Q: The target is a carbonic anhydrase from Actinomycetes: MKAEPPTSAEAAVSSEGSGQNTPLTGFEDLLAANSEYAASFAYSGFDGIAHAGIGVVTCMDSRIPPLEMLGLKPGDAKVLRSAGGRVTELTMTGLVLGVQLLGVRRIMVIPHTRCAMAAMTEDQLREKVELAAGKPAGYLPLNVVPDQLEALRRDVAAVREHPLIGNDVLVGGFMYDVDTGRLRQIS

The starting design is a 92-residue minibinder: MISLKEFFRQIVAILEELVATDDKDRQRDLVNEILDRMEEYNKSIHKLTPDERHDFQQAFAAAKSAKAAVPKGGAKDFARYTIRLMQPFINA

Structure prediction before any mutation:
């Protein structure tokens, strides 16, 4: 039972009173849950390689459980998330790293049904953000996705054609149904 | 500012010159011109539609990759890729 709790000497490294007068608060429930998770942790010693060779780009929507919905476990895949499940500059960089350094050989791009980014215009979404915030949204780019299937087609093509991905990597486009959990391959 | 369609036409013309030359000094000059123009256009990115902003950002990243590739070889591959990203808007 290594001193998890801070040893006596380290009790002061707790969030209370030790942080130079700025206590670490607000997340106690999540850190307690994490202690339970860590007590039975089964994935020690894994490297960063995608063991199943899978890279996923999907939406940030909380209803999507990327590993579980594919029957994957920690260590099996690289998972990248963006609003609307779009392939952006940042997610493309992640896919390149996955392919070149981290064992990814199959890429899945997965938007989902009833996506907020596809449900309204940019102006409508901006108005909702401004109302909720009580402030102008300014130049916040609200990149809505008015045609999800066309966006998916273009994103899959962009990944397939990327010079650092290579044409020997399989790339597929899918739609996740948030009401049934079913995944349908579109391309 | 000019439309994204007309802007992409102008950039594709320069990218085609880049694809046509093996001279690395020429490639560097061409891609620097492309990036200078794209940085200026980016100041008005908020005036673009969401689809236009997405495609502009992807093309901009690809053009930056083309620049990085000039000294190592491979700038033409990224230039051709950048053209393919822009072509749907030119053809629409």
């Amino acid at each position: 039972m290594k001193a998890e709790p801070p040893t006596s000497a380290e009790a002061a490294v707790s969030s209370e009173g030790s942080g130079q007068n700025t206590p670490l608060t607000g997340f106690e429930d999540l850190l307690a849950a994490n202690s339970e998770y860590a007590a039975s942790f089964a994935y020690s010693g894994f490297d960063g390689i995608a063991h199943a060779g899978i890279g996923v780009v999907t939406c940030m929507d909380s209803r999507i459980p990327p590993l579980e919905m594919l029957g994957l476990k920690p260590g099996d895949a690289k998972v990248l998330r963006s609003a609307g499940g779009r392939v952006t500059e940042l997610t493309m960089t992640g896919l390149v790293l996955g392919v070149q350094l981290l064992g990814v050989r199959r890429i899945m791009v997965i938007p989902h049904t009833r996506c907020a980014m596809a449900a309204m215009t940019e102006d409508q979404l901006r108005e909702k953000v401004e109302l909720a915030a009580g402030k102008p949204a300014g130049y916040l780019p609200l990149n809505v996705v008015p045609d999800q299937l066309e966006a998916l087609r273009r994103d899959v093509a962009a990944v397939r054609e990327h010079p650092l991905i290579g044409n020997d990597v399989l790339v597929g486009g899918f739609m996740y149904d948030v009401d049934t959990g079913r995944l349908r391959q579109i391309s | 500012m000019i439309s994204l369609k007309e802007f992409f036409r102008q950039i594709v013309a320069i990218l085609e010159e880049l694809v046509a030359t093996d001279d690395k000094d020429r490639q560097r000059d061409l891609v620097n011109e492309i990036l200078d123009r794209m940085e200026e256009y980016n100041k008005s990115i908020h005036k673009l539609t969401p689809d236009e902003r997405h495609d502009f950002q992807q093309a901009f990243a690809a053009a930056k990759s083309a620049k990085a590739a000039v000294p190592k070889g491979g700038a033409k591959d990224f230039a051709r890729y950048t053209i393919r990203l822009m072509q749907p808007f030119i053809n629409a």

Where do they meet?

A: The binder's third helix lies against target residues Arg86 to Glu89, Glu122, Arg154 and the loop around Asn143. Its fourth helix covers target Ala158 and Glu161 to Leu164. All structures and effects described here are predictions from a structural model, plausible but not verified by experiment.

Q: What does Y81L/R84G do in the fourth helix?

A: The pair is predicted to be very harmful. Binder Tyr81 normally hydrogen-bonds to the backbone of target Ala158 and rests against Ala158, Glu161, His162 and Pro163, while binder Arg84 forms a salt bridge with Glu161. The variant cannot be placed reliably on the target, and this comparison cannot separate the two changes.

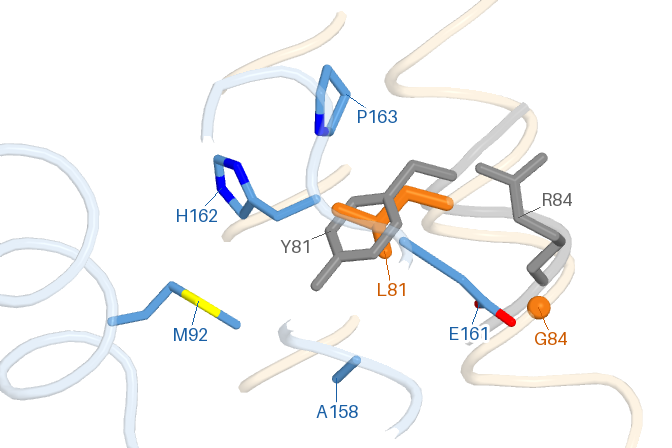
Y81L/R84G near target Ala158, Glu161, His162 and Pro163, with old side chains gray, new ones orange and target residues blue. Dashes in these pictures mark polar contacts in a single prediction; the text follows the consensus of the predictions, so the two can differ.

Q: And P50G, in the third helix?

A: It is predicted to be harmless, with no gain either. Binder Pro50 sits against target Glu122, Asn143 and Val144, which glycine only grazes. Binder Arg53 and Gln57 make new contacts with Asn143, which may compensate. The starting design remains the parent sequence.

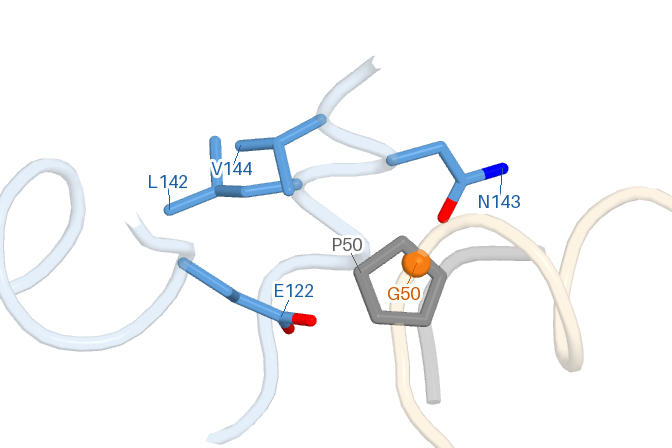
P50G beside target Glu122, Leu142, Asn143 and Val144.

Q: What about R84Q?

A: This too should be harmless, though it is not kept. Neutral glutamine gives up the salt bridge and hardly reaches target Glu161, suggesting that this charge pair contributes little.

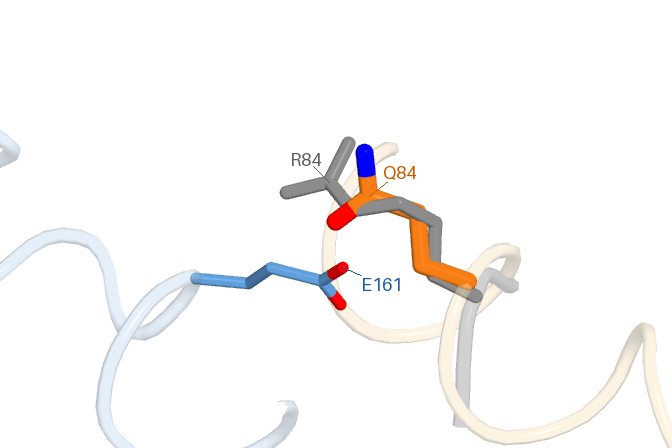
R84Q beside target Glu161.

Q: How does P50S/D51E fare?

A: It is predicted to be helpful, and the variant becomes the parent sequence. Unlike proline, serine has a hydroxyl and a backbone NH to donate. Binder Ser50 hydrogen-bonds to target Glu122 and the backbone of Leu142 and Val144. Binder Asp51 only skims target Arg86 and Pro146, whereas the longer glutamate forms a salt bridge with the first and leans on the second. Elsewhere, binder His54 gains a hydrogen bond to target Asp155, and binder Phe78 loses contact with target His162. Either change could supply the benefit.

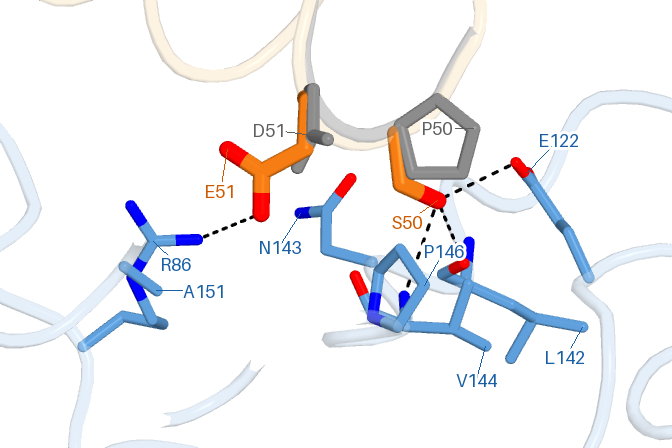
P50S/D51E with target Arg86, Glu122, Leu142, Val144 and Pro146.

Q: What happens with H54W?

A: The prediction is that it is harmful. Binder His54 hydrogen-bonds to target Arg86, Asp155 and the backbone of Val87. Tryptophan lies against target Arg86, Val87, Thr88 and Asn143 but makes none of those bonds, and binder Ser50 loses some of its own contacts. The larger ring probably suits this polar spot poorly and unsettles its neighbor.

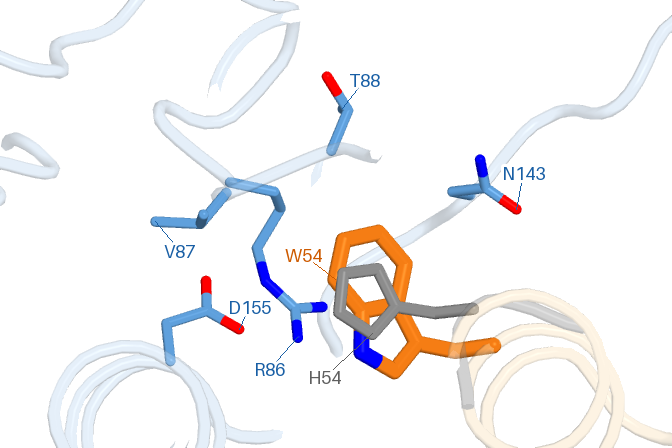
H54W among target Arg86, Val87, Thr88, Asn143 and Asp155.

Q: And R84K?

A: Lysine is predicted to be harmless, and the parent sequence stays as it is. It retains the positive charge but scarcely meets target Glu161. As with glutamine, the salt bridge appears dispensable.

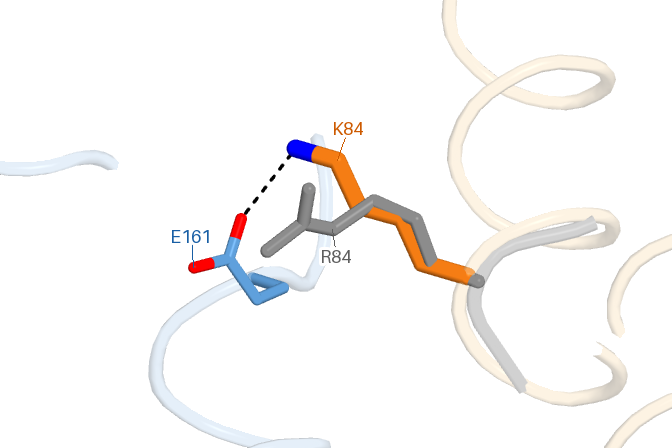
R84K beside target Glu161.

Q: What does Q58M do?

A: This change is predicted to be helpful and is carried forward. Binder Gln58, in the third helix, hydrogen-bonds to the backbone of target Val87 and Glu89. Methionine instead nestles against Val87 and Thr88, while binder His54 loses its bond to target Asp155. A flexible nonpolar chain may cover this loop with a smaller cost for shedding water than an amide pays.

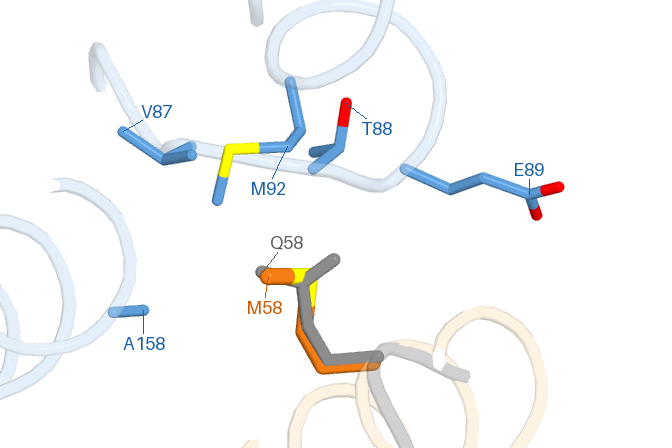
Q58M with target Val87, Thr88 and Glu89.

Q: How about M58Q/P88G?

A: Together they are expected to be harmful. Binder Gln58 trades methionine's packing for the earlier backbone hydrogen bonds. In the fourth helix, binder Pro88 only brushes target Arg154, while glycine bonds to it through its backbone. Given Q58M, losing methionine is a likely cause, though glycine's flexibility may also matter.

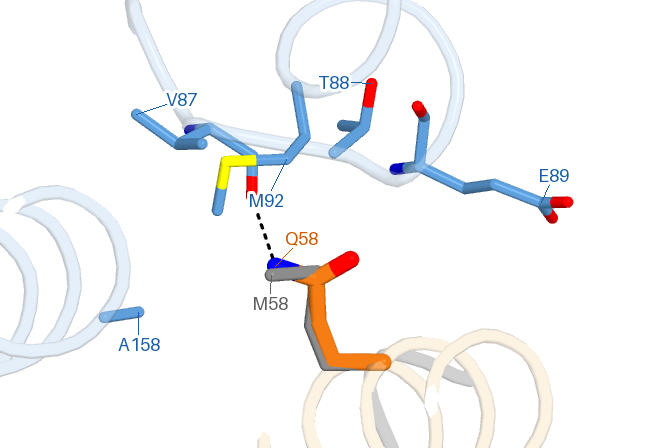
M58Q with target Val87, Thr88 and Glu89.

Q: What comes of S50F/Y81R?

A: This variant is predicted to be very harmful. Phenylalanine removes the binder's hydroxyl beside the target's Asn143 loop, and arginine replaces the aromatic ring that covers target Ala158 and Pro163. No dependable bound arrangement emerges, so the new contacts and each change's share are unknown.

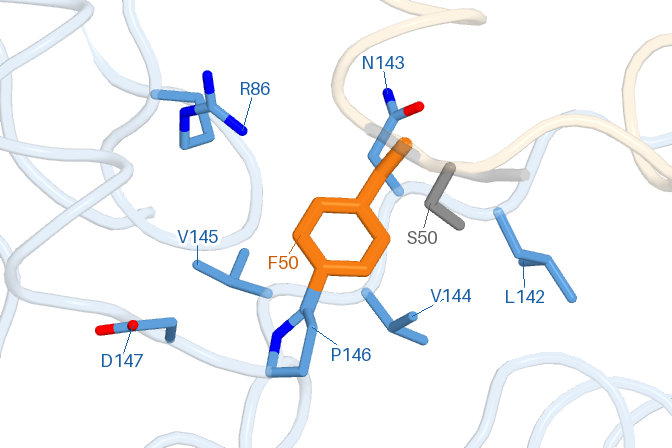
S50F near target Arg86 and Leu142 through Asp147.

Q: And S50P/M58S?

A: The predicted effect is very harmful. Binder Pro50 still touches target Glu122, Asn143 and Val144 but lacks serine's hydrogen bonds. Binder Ser58, apparently too short to cover target Val87 and Thr88, makes no lasting contact. Both losses could contribute.

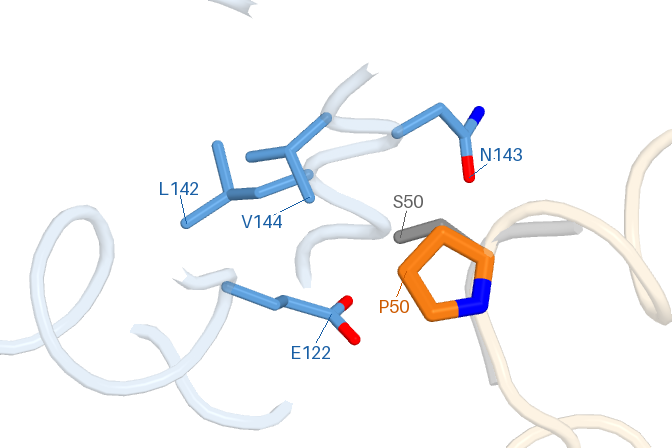
S50P beside target Glu122, Leu142, Asn143 and Val144.

Q: What about S50R/M58L?

A: These changes are also predicted to be very harmful, leaving the binder's placement uncertain. Arginine may be too bulky where binder Ser50 meets the target's Asn143 loop, or branched leucine may fit target Val87 and Thr88 less well than methionine. Neither is tested alone.

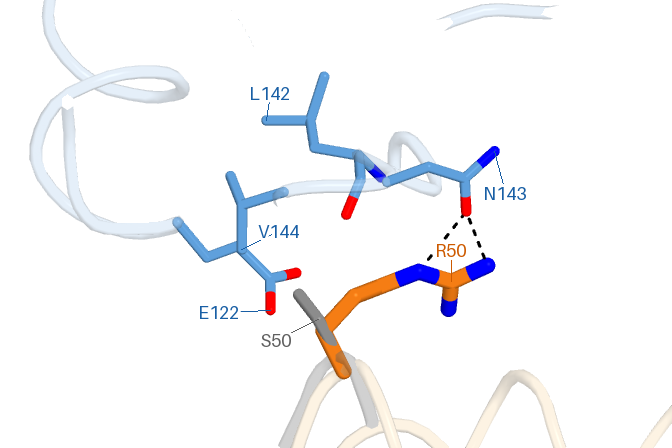
S50R beside target Glu122, Leu142, Asn143 and Val144.

Q: How does A61K/L85T fare?

A: It comes out as very harmful in the predictions. Binder Lys61 touches target Glu89 as alanine does, without forming a salt bridge. Binder Leu85 rests on target Ala158, whereas threonine loses that contact and only grazes Arg154. Binder Met58 also shifts from target Val87 to Glu89. Lost nonpolar packing, crowding by lysine or both could be responsible.

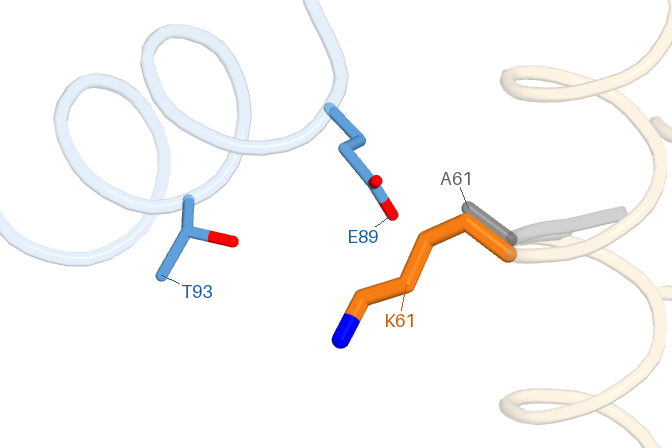
A61K with target Glu89 and Thr93.

Q: What does Y81L do alone?

A: It is predicted to be very harmful. Leucine still meets target Glu161, His162 and Pro163, but loses both the packing and the backbone hydrogen bond at Ala158. Tyrosine's reach and hydroxyl therefore seem important, and their loss could be enough to explain Y81L/R84G.

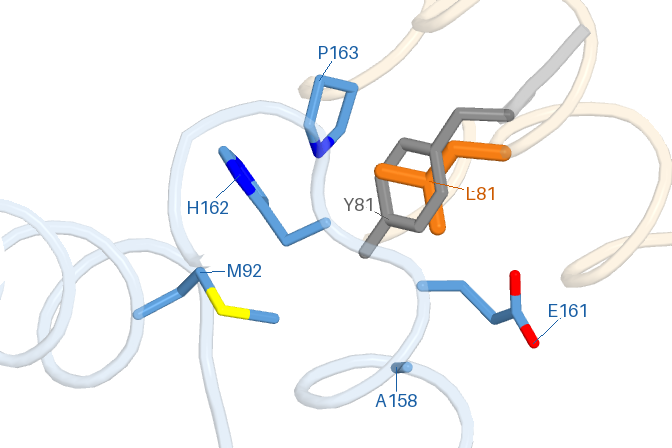
Y81L with target Ala158, Glu161, His162 and Pro163.

Q: And D55G, in the third helix?

A: Glycine is predicted to be helpful and joins the parent sequence. Binder Asp55 forms a salt bridge with target Arg154, while glycine has no persistent partner. Binder Glu51 takes over that bridge, and binder Pro88 settles against Arg154. In exchange, Glu51 leaves target Pro146, and binder Ser50 loses its bonds to target Glu122 and Leu142. Removing the side chain may allow a better fit around Arg154.

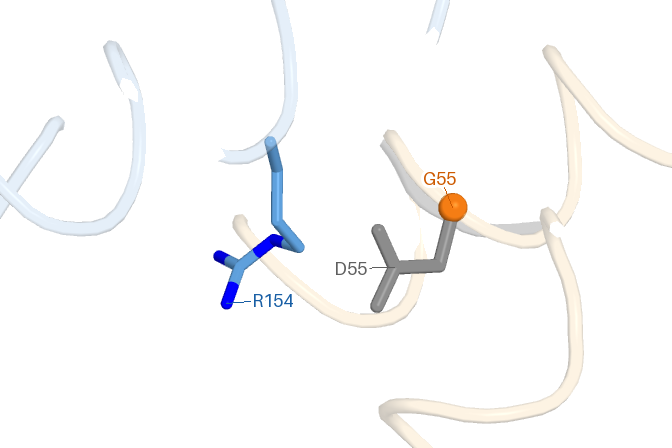
D55G beside target Arg154.

Q: What happens with D77L/F78R?

A: The combination is predicted to be very harmful. Binder Leu77 touches target Pro163 just as aspartate does. Binder Phe78 covers target His162, Pro163 and Leu164, whereas arginine loses His162. Placing a charge on this largely nonpolar patch is a plausible cause, although the changes are not separated.

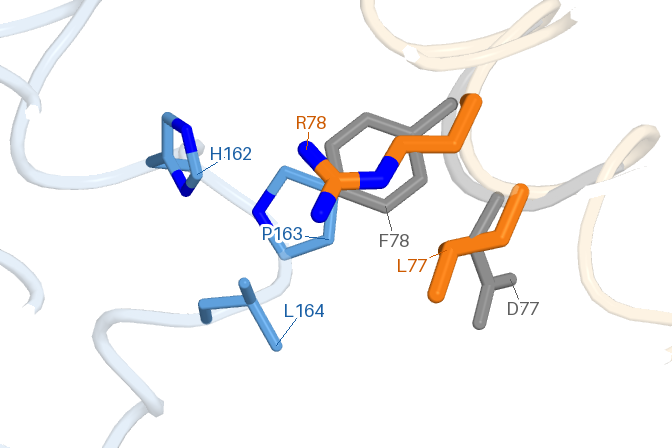
D77L/F78R with target His162, Pro163 and Leu164.

Q: Which variant is best overall?

A: P50S/D51E/D55G/Q58M is predicted to be far better than the starting design, with a confidently modelled interface.

Its sequence is: MISLKEFFRQIVAILEELVATDDKDRQRDLVNEILDRMEEYNKSIHKLTSEERHGFQMAFAAAKSAKAAVPKGGAKDFARYTIRLMQPFINA

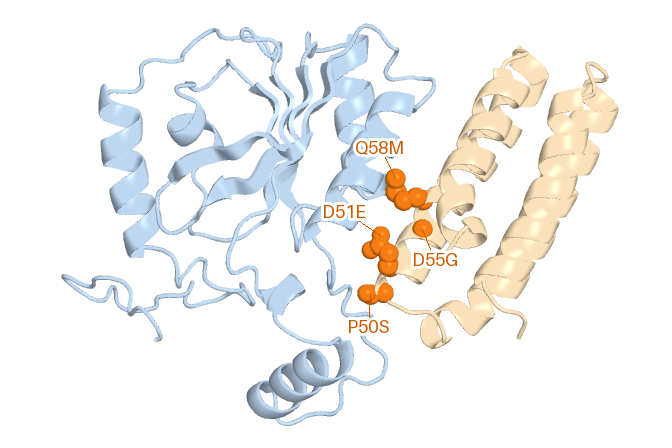
The whole final complex, with the target pale blue, the binder pale orange and side chains that differ from the start as orange spheres.

Q: What does this target want from a binder?

A: On the binder's fourth helix, the predictions favor Tyr81, whose ring spans target Ala158 to Pro163 and which hydrogen-bonds to the target's backbone. Nonpolar Phe78 and Leu85 flank it, though their support comes from paired changes. Binder position 84 accepts arginine, lysine or glutamine.

On the third helix, they favor hydrogen-bonding His54 beside target Arg86, flexible nonpolar Met58 over target Val87 and Thr88, and glycine over aspartate at 55. Small polar Ser50 and acidic Glu51 are favored as a pair, with the glutamate reaching target Arg86 and Arg154.

The predictions argue against tryptophan at binder position 54 and leucine at 81 and, less directly, against bulky residues at 50, short polar ones at 58 or 85, and positive charges at 61 or 78.